Shaping a minibinder against a carboxypeptidase

This site poses a problem of mixed chemistry. Its largely helical surface sets nonpolar side chains beside arginines and glutamines, and a binder has to cover the former without burying charged or polar groups that lack a partner. The target is a carboxypeptidase from Alphaproteobacteria, possibly a single domain of it, and the binder is a 65-residue protein with three helices.

Target sequence: MAIDLNLGETGRILAVCRAQALDAAQTAYVLATAYWETNRTMEPVEEAYWLSDTWRRRNLRYYPWHSRGFVQLTWEANYRKAGARLGLDLLSDPDLARDPQIAAAILVRGMVEGWFTGKKLGEYVHGTRHGFYEARRVVNGLDRAADIAVIAECYLRAVNPAPVPWIVKIFQYLTQRKSA

Starting binder sequence: MYTEKQIERIEALFKKLAKEKGFSPEVIEKAAEMLREGLKDPNYTISEELMKMVIEEGFHMLILN

This is the structural model for those sequences.
Amino acid sequence: MAIDLNLGETGRILAVCRAQALDAAQTAYVLATAYWETNRTMEPVEEAYWLSDTWRRRNLRYYPWHSRGFVQLTWEANYRKAGARLGLDLLSDPDLARDPQIAAAILVRGMVEGWFTGKKLGEYVHGTRHGFYEARRVVNGLDRAADIAVIAECYLRAVNPAPVPWIVKIFQYLTQRKSA
Amino acid sequence: MYTEKQIERIEALFKKLAKEKGFSPEVIEKAAEMLREGLKDPNYTISEELMKMVIEEGFHMLILN
């Protein structure tokens, strides 16, 4: 499988991963998840984007909180949680989940912090531990776990992000000073 | 390894974004000092363009807290 790090919004997802000090394996798995969930486009797609909004309203039980973004955020409860974590009203404006910056934040923070299933990325993938098969549990059950694990191995070979651990300390400092 | 000009451009972006987020000049200068020290570390050198995106996304995620 040929990896194209310039495909779609891959650069943005990489930048968010580095801002969160994810290591190379964690970054690879985040990218593999986005690649799989966006049908290999790396764009923050909307479920059934080729069909009308009338079609989605008539056919999707979870409308208007149908799948959006790199992680394909679905269901009112998940939109509520992501919105609360990001300080956004995603319930009233679910199309915000297609904004590339917001979609990347949902993907990366959601996987790191366990928003989707309670399982956190670091439980399966960190340092030399590359539990890519089991890491599928961060977003879903184990459906397609093997397929995504292969994609993650491909991204791991292609990605050479030196972690930027000192930048996390800077943003931790700013966070501590944000509230007076 | 970043050149001094690259460091100046990266720091300028950082300070601009920090000011836009409402941080005081004292906090901004301390954070910028930390940034310059990090940028001098040869073990973590990425392209200037990518470093600017990392900074932009860092402030975006800070506001989205």

All the structures and binding changes described here are computed from modelled interfaces, and none is measured. Each mutant is made from the running best and compared with it. Changes are always in the binder.

What happens with M to Y at position 53, in the binder's third helix? The calculation is essentially indifferent, and the starting design remains the running best. The methionine lies against the target's G11, R12 and A15, whereas the tyrosine finds no lasting partner. The binder repositions, with its V54 leaving the target's A15 and reaching P161. The contacts do not explain why these losses cost so little.

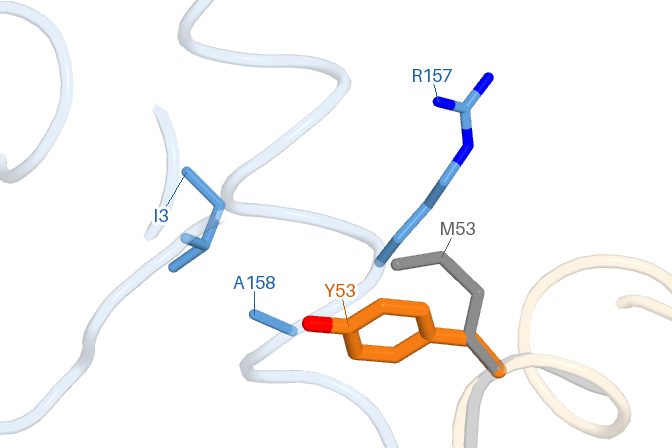
M to Y at position 53 is shown near the target's I3, R157 and A158, with the old binder laid onto the new pose and, as in all close-ups, the old side chain gray, the new one orange and target residues blue. These views use one predicted model apiece and draw its polar contacts as dashes; the text counts only contacts that most of the models share.

How does L to I at position 50, a turn earlier in that helix, compare? It is neither favored nor disfavored, so it is not kept. Leucine rests on the target's A15 and R18, while isoleucine, which branches closer to the backbone, only grazes R18. The binder's M53 also loses the target's A15, yet the thinner packing makes little predicted difference.

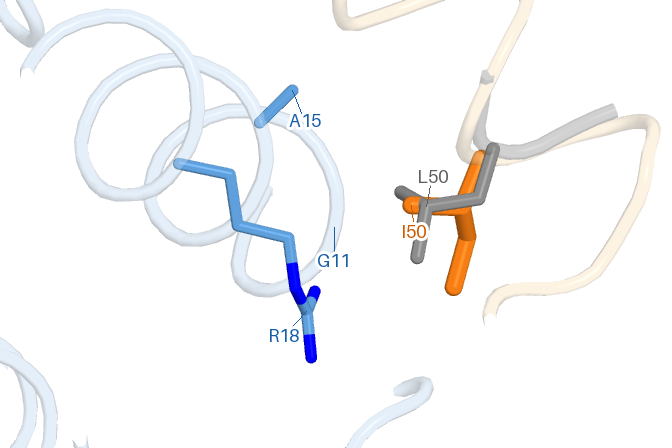
L to I at position 50 is shown with the target's G11, A15 and R18.

What about L to F at position 50? This mutant is strongly favored by the calculation and becomes the running best. Phenylalanine keeps the target's A15 and R18 and extends to L14. A broad ring probably covers the small alanine and the carbon chain of the arginine more fully than leucine or isoleucine can.

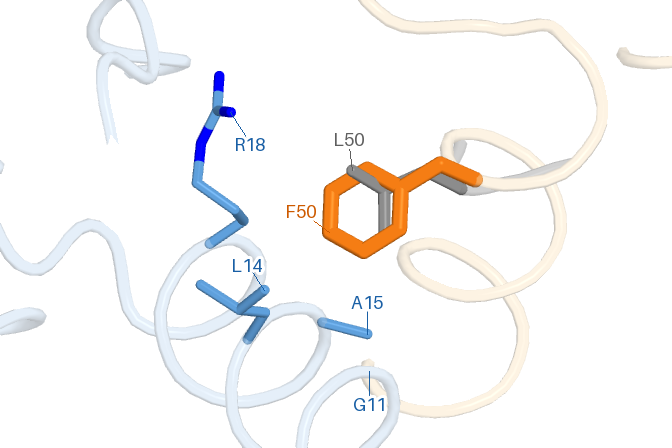
L to F at position 50 is shown with the target's G11, L14, A15 and R18.

How does the binder fare with E to R at position 57, in the third helix, and N to L at position 65, its C terminus? The calculation strongly disfavors the pair. The glutamate forms a salt bridge with the target's R12 and touches A15 and V16, but the arginine merely brushes A24. Leucine 65 trades faint contacts around the target's L86 for T175. The binder shifts, pulling its F50 off the target's A15 and R18. Placing like charges together is a plausible cause, although the changes are not separated.

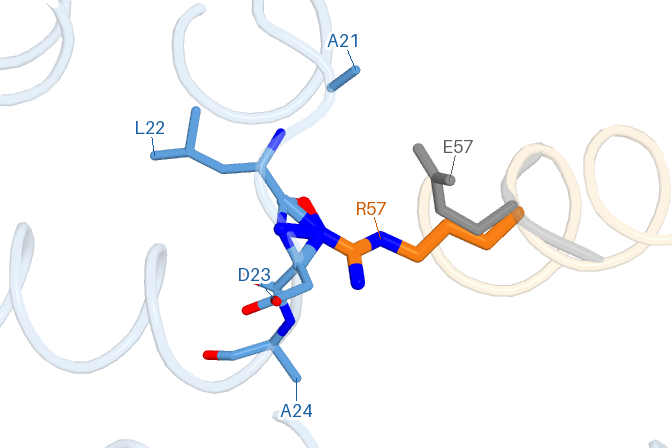
E to R at position 57 is shown near the target's A21, L22, D23 and A24, with the old binder laid onto the new pose.

What follows from M to Q at position 61, late in the third helix? It is heavily disfavored. Methionine spans the target's V16, Q20, A105 and R109, and glutamine retains only V16 and A105. The binder's L64 also loses the target's L86. Although similar in length, the polar amide seems a poor substitute for a flexible nonpolar chain here.

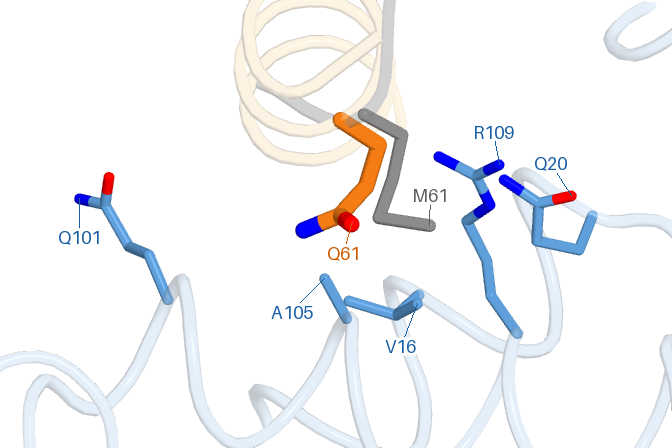
M to Q at position 61 is shown with the target's V16, Q20, Q101, A105 and R109.

What is the effect of F to Y at position 14, in the first helix, with L to Q at position 62, in the third? The mutant is disfavored by a wide margin. Phenylalanine sits against the target's I170 and L174, while tyrosine hardly reaches L174. Position 62 exchanges the target's L174 and T175 for F171. Both changes bring polar groups to a greasy helix face, which may outweigh a new hydrogen bond from the binder's N65 to the target's R109.

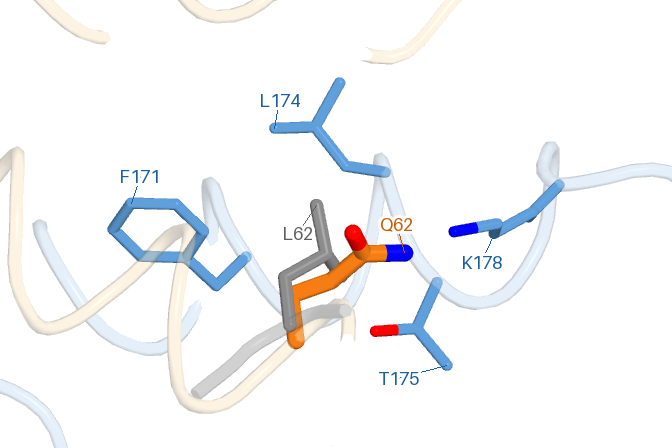
L to Q at position 62 is shown with the target's F171, L174, T175 and K178.

How is E to F at position 57 received? The calculation weighs heavily against it. The salt bridge to the target's R12 disappears, and the ring only skims the target's T27 and V159. The binder's F50 also loses the target's L14, A15 and R18, suggesting that the glutamate helps hold this helix in place.

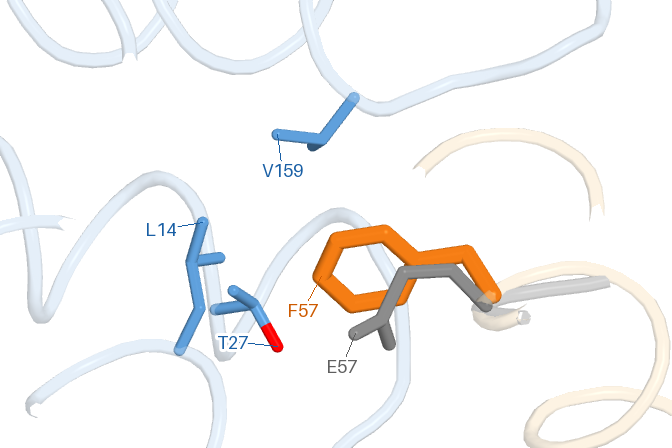
E to F at position 57 is shown near the target's L14, T27 and V159, with the old binder laid onto the new pose.

What comes of H to L at position 60, in the third helix, with N to F at position 65? Together they are strongly disfavored. Leucine stays against the target's Q101 but cannot make histidine's hydrogen bond to it. The terminal phenylalanine leaves the area around the target's L86 and scarcely meets K178. Either change could be responsible.

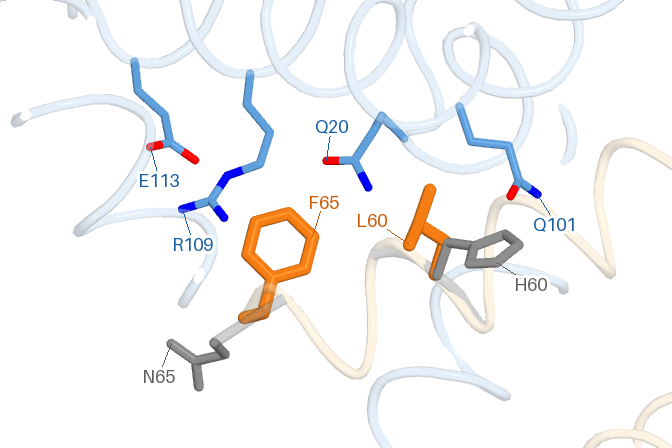
H to L at position 60 and N to F at position 65 are shown with the target's Q20, Q101, R109 and E113, with the old binder laid onto the new pose.

How does V to F at position 54, midway along the third helix, turn out? It is sharply disfavored by the calculation. Valine nestles against the target's A15, R18 and A19. Phenylalanine loses A19, and the binder's neighboring F50 loses the target's A15. The ring is probably too bulky for a spot where the helices approach closely.

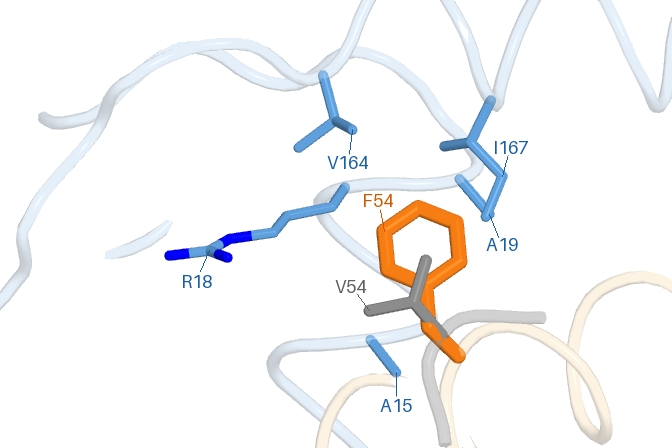
V to F at position 54 is shown with the target's A15, R18, A19, V164 and I167.

What about I to L at position 46, in the loop before the third helix, with N to A at position 65? The calculation shows no clear preference, and the running best stands. Position 46 gives up the target's R18 for a glancing contact with V164, while alanine 65, like the asparagine, only brushes the target's R85 and R109. Neither original side chain appears essential in this design.

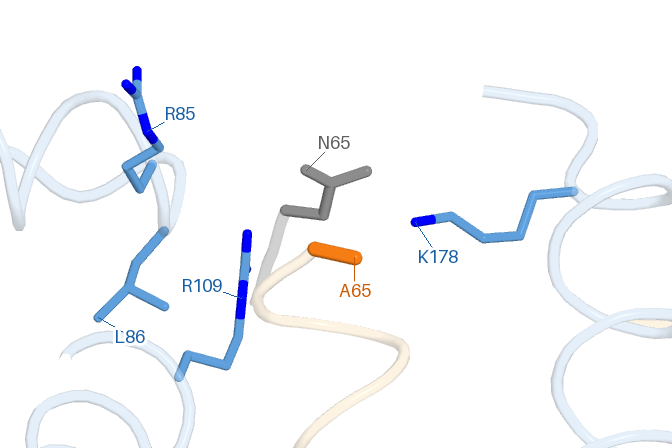
N to A at position 65 is shown with the target's R85, L86, R109 and K178.

What results from Y to F at position 44, in that same loop, with H to F at position 60? This pair is strongly favored and joins F50 in the running best. Tyrosine hydrogen-bonds to the target's W166 and the backbone of P163. Phenylalanine gives up those bonds, along with contact to A162 and P163, but stays against V164 and W166. At position 60, the ring loses the hydrogen bond to the target's Q101, keeps touching it and adds I102. Nonpolar burial may more than repay the lost bonds, but neither change can be credited alone.

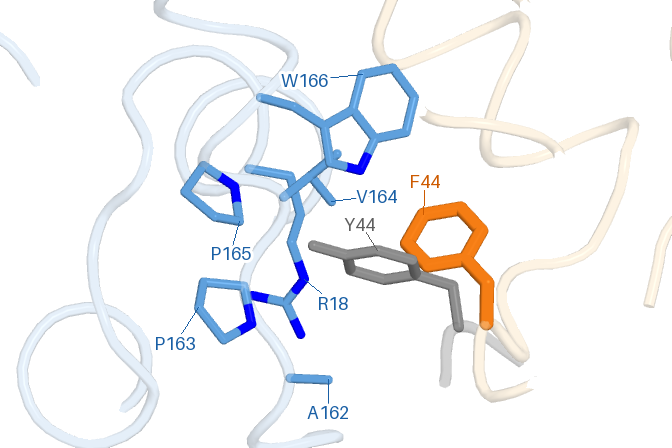
Y to F at position 44 is shown with the target's R18, A162, P163, V164, P165 and W166.

How does this design respond to V to F at position 54 with E to F at position 57? The combination is heavily disfavored. No reliable placement emerges, so the new contacts cannot be described. The mutant removes the valine that fits against the target's A19 and the glutamate that pairs with R12 and now also hydrogen-bonds to Q101. Each change is also disfavored alone in the previous running best.

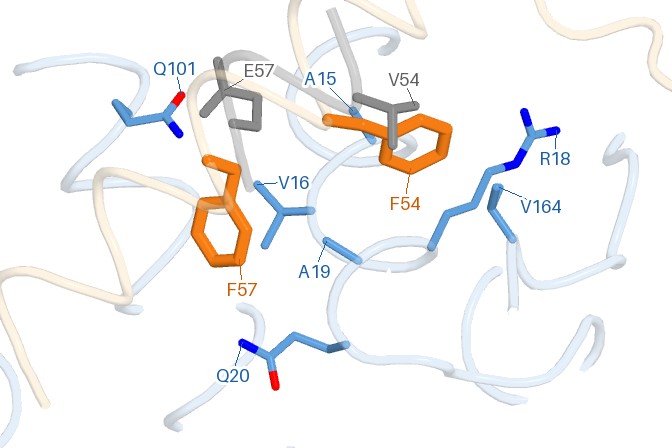
V to F at position 54 and E to F at position 57 are shown with the target's A15, V16, R18, A19, Q20, Q101 and V164.

What happens when F to Y at position 14 accompanies M to F at position 61? The calculation strongly disfavors this mutant. Tyrosine again loses the target's I170 and only grazes L174. Phenylalanine 61 keeps the target's V16, Q20 and A105 but misses R109, and the binder's N65 loses its backbone hydrogen bond with the target's L86. The added hydroxyl is a recurring suspect, though never tested alone.

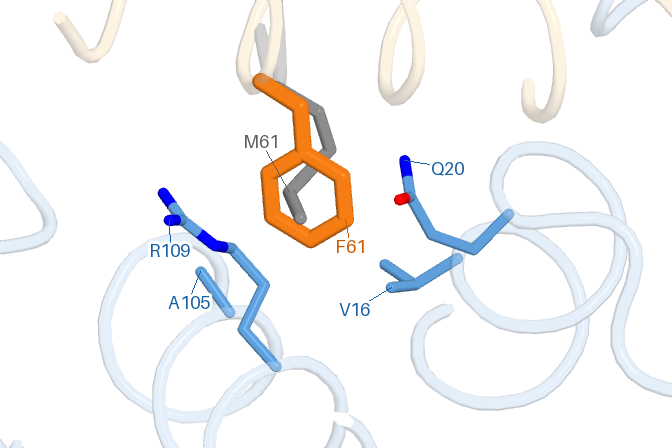
M to F at position 61 is shown with the target's V16, Q20, A105 and R109.

How do M to Y at position 53 and E to F at position 57 perform together? They are disfavored by a large margin. The binder slides, and the tyrosine lands on the target's A2, I3 and A158 instead of G11 and A15. Phenylalanine 57 has no stable partner, and the binder's M61 leaves the target's V16 and Q20. The missing salt bridge may well contribute.

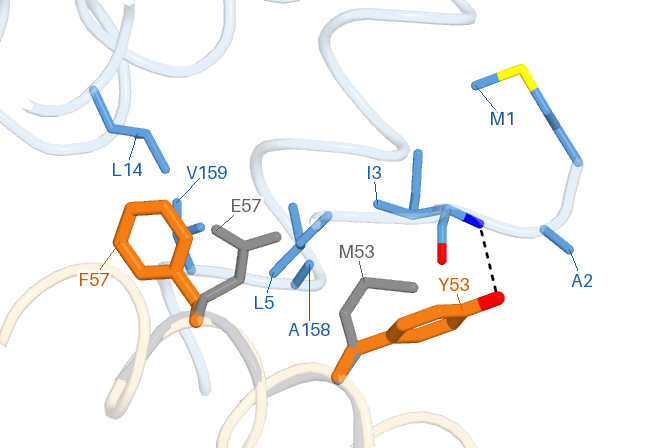
M to Y at position 53 and E to F at position 57 are shown near the target's M1, A2, I3, L5, L14, A158 and V159, with the old binder laid onto the new pose.

And M to Y at position 53 with M to Q at position 61? The verdict of the calculation is strongly unfavorable. Tyrosine preserves the contacts with the target's G11 and A15, but glutamine exchanges methionine's broad packing for a hydrogen bond to the target's Q20. The binder's F50 also loses the target's A15. Glutamine is the likelier cause, given its earlier result alone.

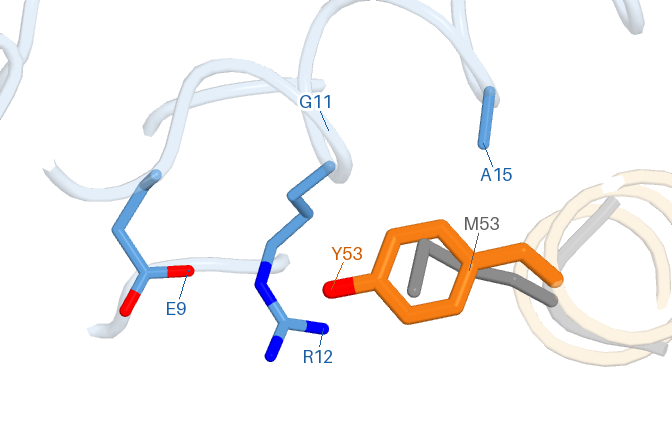
M to Y at position 53 is shown with the target's E9, G11, R12 and A15.

What does E to F at position 57 do alone, now that F44 and F60 are present? It is heavily disfavored here too. This time the ring settles against the target's V16, A19, Q20 and A105, but the bonds to R12 and Q101 are gone, and the binder's F50 again loses the target's L14, A15 and R18. Local packing apparently cannot replace a polar anchor.

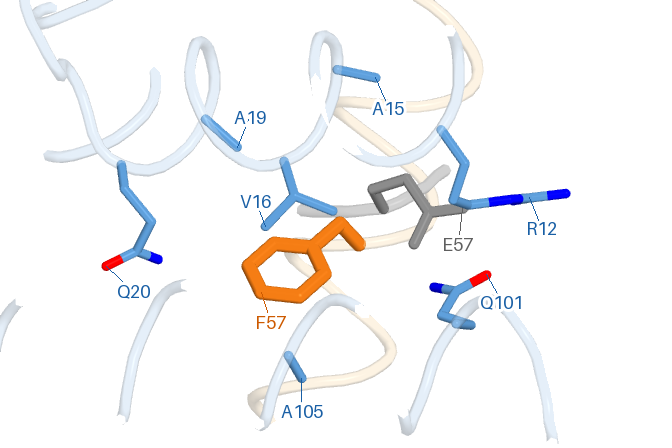
E to F at position 57 is shown with the target's R12, A15, V16, A19, Q20, Q101 and A105.

What is the outcome of G to P at position 38, in the second helix, with F to L at position 59, in the third? The calculation comes down strongly against them. Proline touches the target's W166 more fully than glycine does, but it can strain a helix. Leucine keeps the target's F171 and loses L174, while the binder's L62 loses the target's T175. Strain, reduced coverage or both could account for the result.

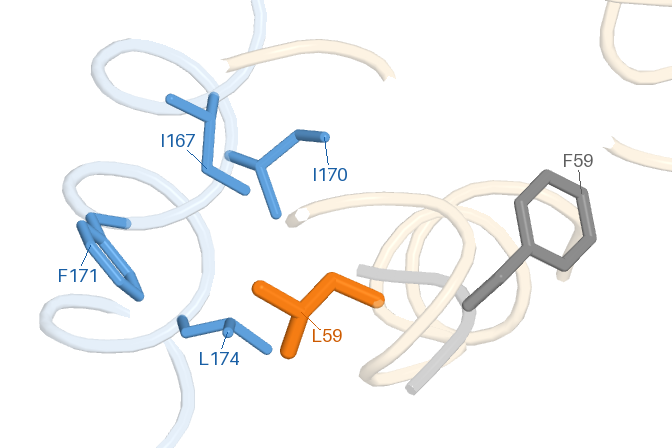
F to L at position 59 is shown with the target's I167, I170, F171 and L174, with the old binder laid onto the new pose.

How does V to T at position 27, in the second helix, combine with M to Y at position 53? The mutant is strongly disfavored. Threonine meets the target's Y173 and R177 just as valine does, and tyrosine keeps the target's A15 but loses G11. The binder's N65 loses its backbone bond with the target's L86. Burying threonine's hydroxyl may be costly, but these modest differences do not clearly explain so large a drop.

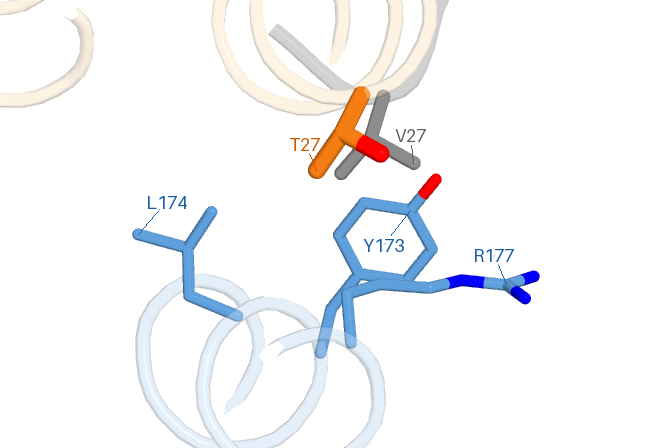
V to T at position 27 is shown with the target's Y173, L174 and R177.

The best design overall carries L to F at position 50, Y to F at position 44 and H to F at position 60. The calculation strongly favors it over the start, and its interface is predicted with confidence.

Final binder sequence: MYTEKQIERIEALFKKLAKEKGFSPEVIEKAAEMLREGLKDPNFTISEEFMKMVIEEGFFMLILN

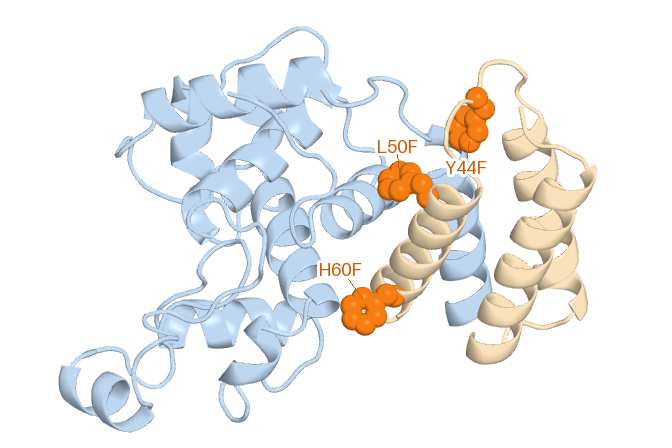
The whole final complex is shown with the target pale blue, the binder pale orange and the side chains that differ from the start as orange spheres.

Along the target helix running from G11 to Q20, the predictions favor a binder with phenylalanine at 50 to cover L14, A15 and R18, a compact valine at 54, glutamate at 57 to pair with R12, and flexible methionine at 61. They also favor phenylalanines at 44 and 60, tested only as a pair, against the target's W166 and I102 respectively. The target's helix from W166 to K178 is met by mostly nonpolar binder residues, including F14, V27, M34, L35, F59 and L62, although the evidence for keeping them comes only from the modelled contacts and combined changes.

Binder positions 46, 53 and 65 tolerate some changes without predicted gain. The predictions advise against replacing the glutamate at 57, putting a ring at 54 or putting glutamine at 61, and more tentatively against polar groups at 14, 27 and 62, proline at 38 and a smaller side chain at 59. Added bulk is favored only where it extends coverage without dislodging the binder's other contacts.